# Substitutions in an antibody Fv against phage T7 gp13

The target is the probable scaffold protein gp13 of Escherichia phage T7: MMTIRPTKSTDFEVFTPAHHDILEAKAAGIEPSFPDASECVTLSLYGFPLAIGGNCGDQCWFVTSDQVWRLSGKAKRKFRKLIMEYRDKMLEKYDTLWNYVWVGNTSHIRFLKTIGAVFHEEYTRDGQFQLFTITKGG

The starting antibody Fv is: VH: EVQLVQSGAEVKKPGESLKISCKGSGYTFTIQIDGWVRQMPGKGLEWMGIINIDDSTARYSPSFQGQVTISADKSITTAYLQWSSLKASDTAMYYCARANSDYLLAYWGQGTLVTVSS VL: DIVMTQTPLSSPVTLGQPASISCRSSQSLDDDDDYAALSWLQQRPGQPPRLLIYDAFGRASGVPDRFSGSGAGTDFTLKISRVEAEDVGVYYCMQVLEDPYTFGGGTKVEIK

Binder residues carry H: or L: for the heavy or light chain, target residues have no prefix, and numbering is sequential along each chain. Every structure and binding outcome here is computed, not measured.

The heavy chain gathers around a target loop bearing Y46 and F48 and reaches across to the stretch from Q67 to S72. Light-chain aspartates meet the helical lysines K74, K78 and K81. Each mutant is made from, and compared with, the parent sequence, meaning the best design so far.

## 1. H:D102E and H:L104F

In CDR-H3, H:D102 hydrogen-bonds to S72 and rests against K74, while H:L104 holds Y46 through packing and a backbone hydrogen bond. The mutant's predicted complex is about as tight as that of the parent sequence, which we keep. Both new residues preserve those contacts, probably because one remains acidic and the other hydrophobic.

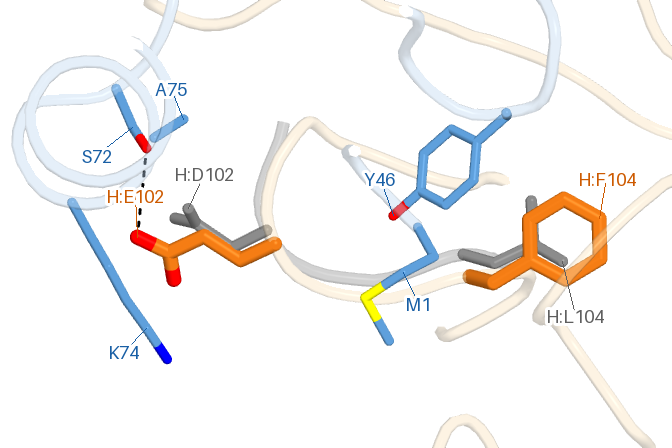
H:D102E and H:L104F near Y46, S72 and K74, with old side chains gray, new ones orange and target residues blue. Each close-up shows one of several predicted models, with close polar atoms joined by dashes; the text counts only contacts that most of the models share.

## 2. H:D55Y and H:Y103A

H:D55 in CDR-H2 grazes V14 and Q67, and the H:Y103 backbone bonds to Y46. These substitutions presumably leave binding on par with the parent sequence, and neither is kept. H:Y55 lies against V14, T16 and Q67 and hydrogen-bonds to D66, but some packing elsewhere is lost. H:A103 retains the backbone bond, which needs no ring.

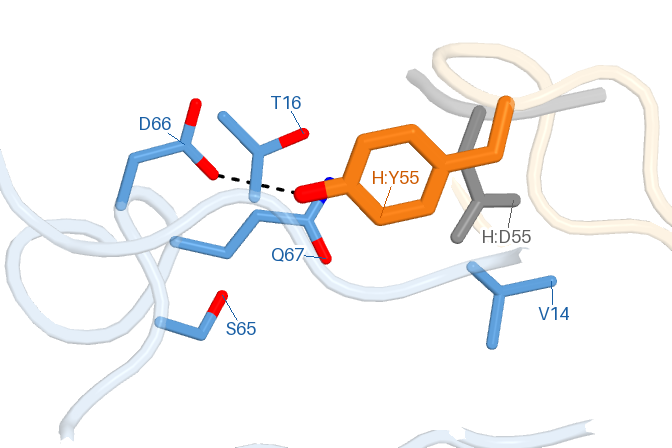
H:D55Y with V14, T16, D66 and Q67.

## 3. H:I31T, H:Q32Y and H:D54Q

In CDR-H1, H:I31 leans on R70 and L71 and H:Q32 brushes R70, while H:D54 of CDR-H2 forms a salt bridge with that arginine. The takeaway is that predicted binding deteriorates. No reliable pose emerges, though removing both hydrophobic cover and a countercharge from R70 is a plausible cause.

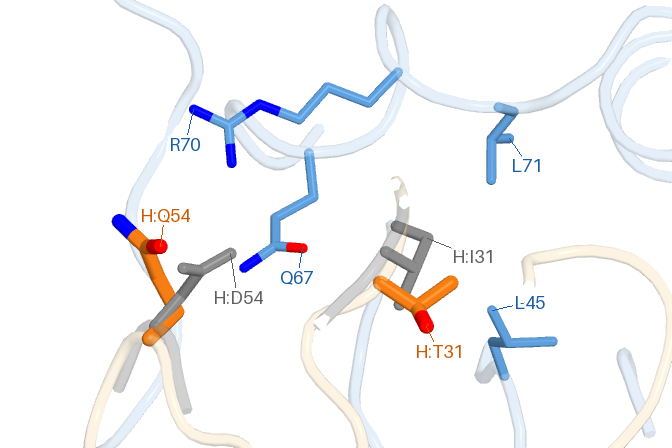
H:I31T and H:D54Q with Q67, R70 and L71.

## 4. L:D30L, L:D33S and L:V96D

In CDR-L1, L:D30 has no stable partner and L:D33 pairs with K78 and K81; L:V96 in CDR-L3 skims M1. Modelled binding resembles that of the parent sequence, which stays. L:S33 still touches K78 but loses the salt bridges, perhaps offset by L:D34 picking up K81. L:L30 stays unengaged, and L:D96 only grazes M1 and Y46.

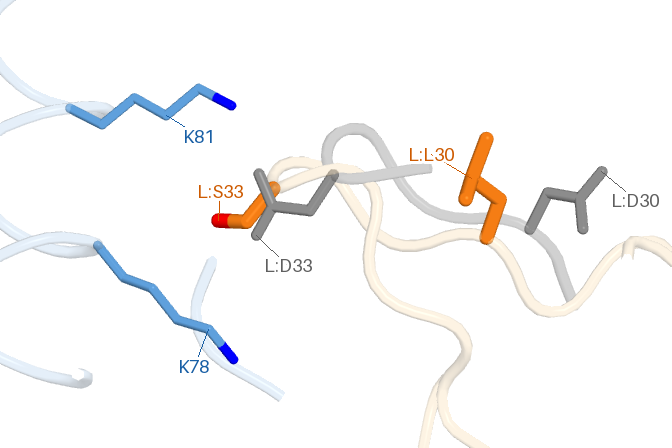
L:D33S and L:D30L with K78 and K81.

## 5. H:I51Q and H:D102Q

H:I51 scarcely reaches F48, whereas H:D102 engages S72 and K74. The modelling suggests that this pair greatly loosens binding relative to the parent sequence, and it yields no dependable pose. Losing the charge beside K74 could be responsible, as could a polar residue unsettling the base of CDR-H2.

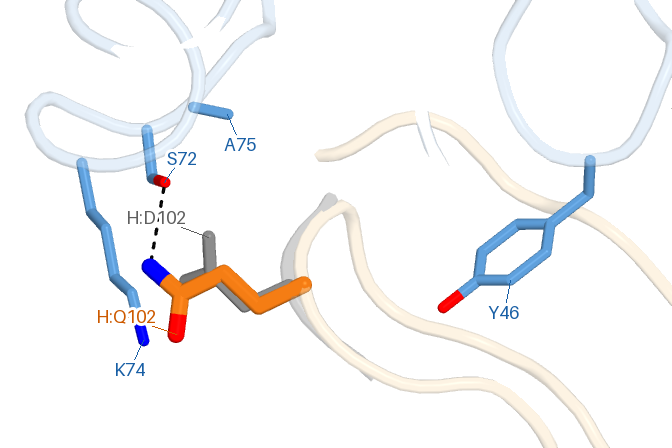
H:D102Q with Y46, S72 and K74.

## 6. H:T30G and H:N100T

H:T30 lightly touches R70, and H:N100 bonds to Y46 through its backbone. The complex is predicted to be tighter, so this mutant becomes the parent sequence. H:G30 and H:T100 make the same contacts as their predecessors, leaving the gain unexplained; either might help its loop adopt the bound shape.

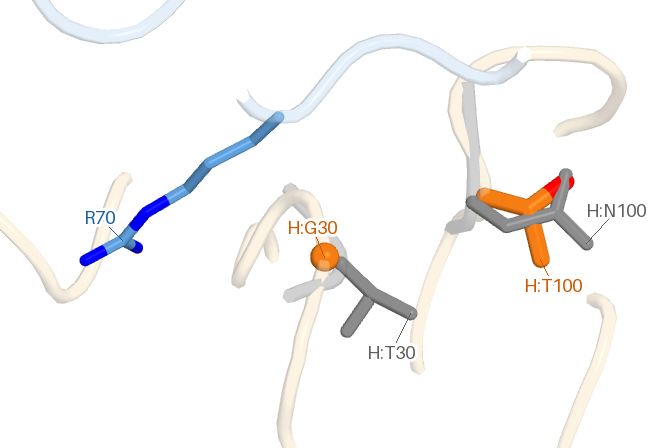
H:N100T and H:T30G, shown with R70.

## 7. H:I33V and H:N52Y

H:I33 and H:N52 both press against F48, and the asparagine also hydrogen-bonds to Q67. In predicted binding, the mutant is far inferior to the parent sequence. Its placement is uncertain, but trimming one neighbor of F48 while enlarging another may spoil the fit around that ring.

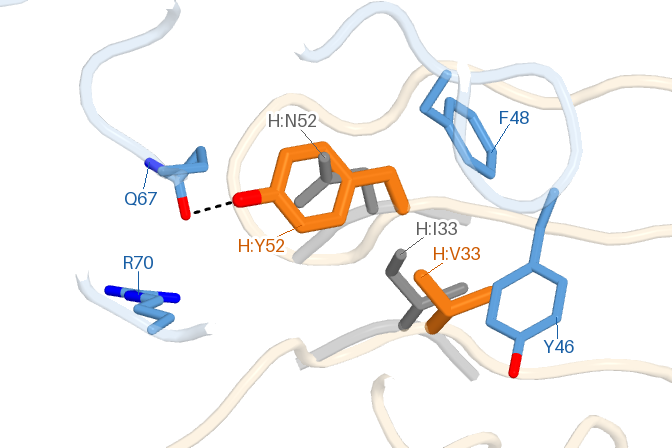
H:N52Y and H:I33V with Y46, F48 and Q67.

## 8. H:G30Y, H:D102L and H:L104M

H:G30 sits at the edge of R70, H:D102 contacts S72 and K74, and H:L104 holds Y46. The upshot is that computed binding deteriorates sharply, with no trustworthy pose. H:D102 has again lost its charge in a much poorer mutant, whereas glutamate was tolerated. That suggests an acid belongs here, although the accompanying substitutions could also be to blame.

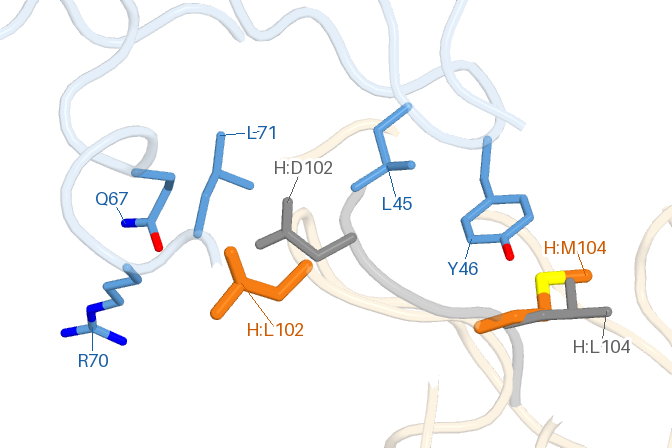
H:D102L and H:L104M with Y46, R70 and L71, the old binder superimposed on the new pose.

## 9. H:L104P and L:A37H

H:L104 makes its backbone bond to Y46, while L:A37 just reaches M1. Predicted binding probably trails that of the parent sequence. Proline touches M1 and Y46 but, having no amide hydrogen, loses the bond. L:H37 gains a hydrogen bond to the M1 backbone, while L:D33 lets go of K78. Which change matters is unclear.

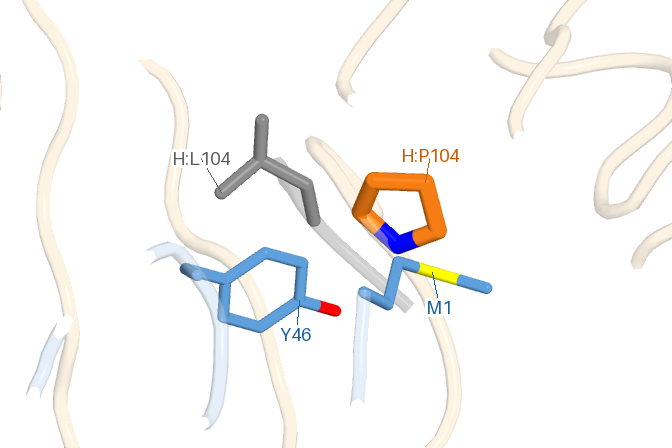
H:L104P with M1 and Y46.

## 10. H:T57S and H:L104P

H:T57 in CDR-H2 rests on V14 and F48, and H:L104 on Y46. The modelled complex suggests essentially unchanged binding, so the parent sequence stands. Serine keeps both contacts, and proline again touches Y46 without the backbone bond. Losing that bond therefore seems insufficient to explain the previous result.

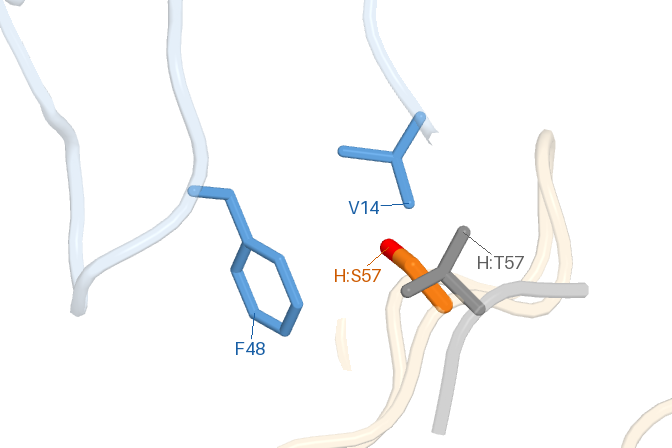
H:T57S with V14 and F48.

## 11. H:I33A, H:N52L and H:L104F

H:I33 and H:N52 flank F48, H:N52 bonds to Q67, and H:L104 bonds to Y46. This complex is predicted to be looser than with the parent sequence. Alanine hardly reaches F48, and H:L52 and H:F104 keep their packing but lose their hydrogen bonds. Since H:L104F was tolerated earlier, suspicion falls on the substitutions around F48.

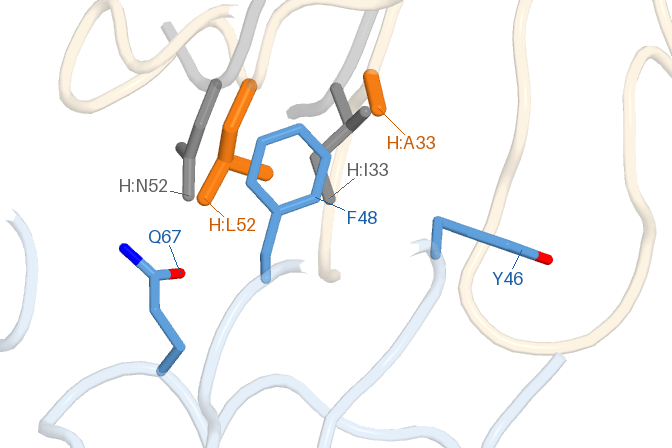
H:N52L and H:I33A with Y46, F48 and Q67.

## 12. H:N52D and H:T57S

H:N52 contacts F48 and Q67, and H:T57 spans V14 and F48. Binding is expected to be on par with the parent sequence, which we retain. Serine now touches only V14, but aspartate keeps both the F48 contact and the Q67 hydrogen bond, presumably because it is small and polar like asparagine.

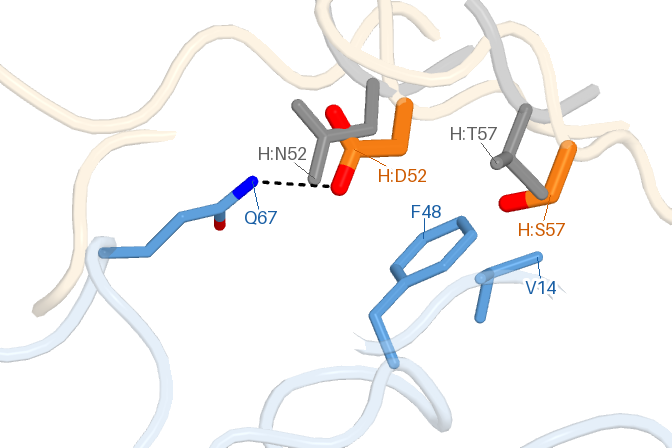
H:N52D and H:T57S with V14, F48 and Q67.

## 13. H:D55Y, L:L97F and L:D99E

H:D55 grazes V14 and Q67; in CDR-L3, L:L97 lies against M1 and L:D99 has no lasting contact. Here the takeaway is that predicted binding improves, and all three substitutions enter the parent sequence.

H:Y55 spreads over V14, F48, P49 and Q67, hydrogen-bonding to S65 and the P49 backbone. L:F97 only brushes M1, and L:E99 only brushes Y46. The tyrosine is a tempting explanation, but it brought no gain alongside H:Y103A and is not isolated here.

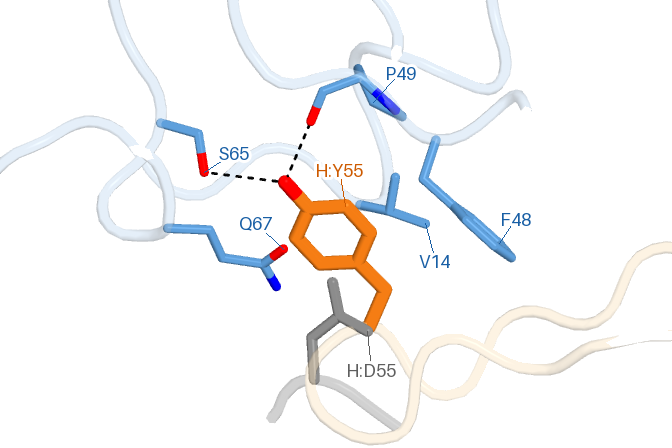
H:D55Y with V14, F48, P49, S65 and Q67.

## 14. L:V96D

L:V96 makes only glancing contact with M1. Modelled binding by this mutant surpasses that of the parent sequence, and the substitution is kept. L:D96 forms a backbone-to-backbone hydrogen bond with M1, so the side chain may act by repositioning the loop. It gave no net gain in mutant 4, suggesting that context matters.

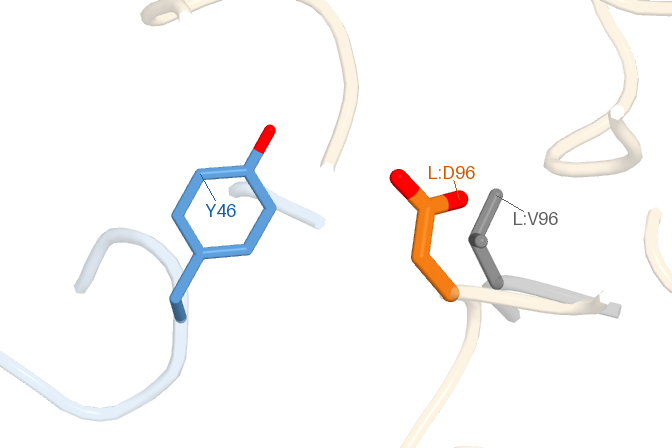
L:V96D, shown with Y46.

## What gp13 wants from a binder

The best design carries H:T30G, H:D55Y, H:N100T, L:V96D, L:L97F and L:D99E: VH: EVQLVQSGAEVKKPGESLKISCKGSGYTFGIQIDGWVRQMPGKGLEWMGIINIDYSTARYSPSFQGQVTISADKSITTAYLQWSSLKASDTAMYYCARATSDYLLAYWGQGTLVTVSS VL: DIVMTQTPLSSPVTLGQPASISCRSSQSLDDDDDYAALSWLQQRPGQPPRLLIYDAFGRASGVPDRFSGSGAGTDFTLKISRVEAEDVGVYYCMQDFEEPYTFGGGTKVEIK

It is predicted to bind far better than the starting Fv, with moderate confidence in the interface.

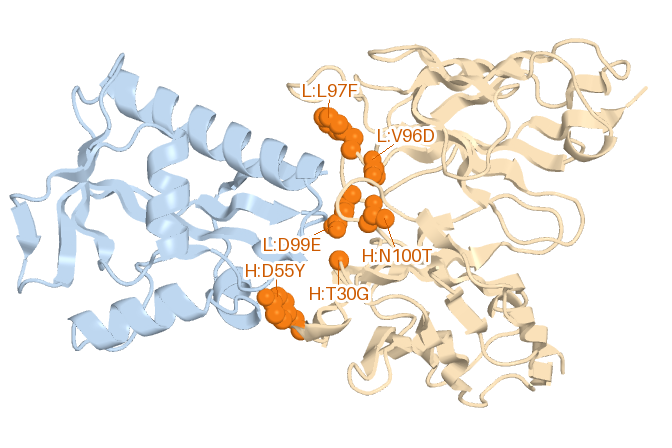
The final complex, with the target pale blue, the binder pale orange and side chains that differ from the start as orange spheres.

The predictions favor a snug surround for F48: hydrophobic H:I33 and H:I50, plus a small polar residue at H:52 that can bond to Q67. Y46 is held largely by the CDR-H3 backbone, which may be why H:103 and H:104 accept other side chains. Around R70, the models favor hydrophobic H:I31 and acidic H:D54. They also favor an acid at H:102 beside S72 and K74, while light-chain aspartates meet the lysines with some freedom in their pairing.

The predicted gains come from H:G30 with H:T100, from H:Y55 with L:F97 and L:E99, and from L:D96, the only one tested alone. The changes to avoid, all inferred from combined substitutions, are shrinking H:I33, putting a bulky residue at H:52, neutralizing H:102 and stripping R70 of its partners.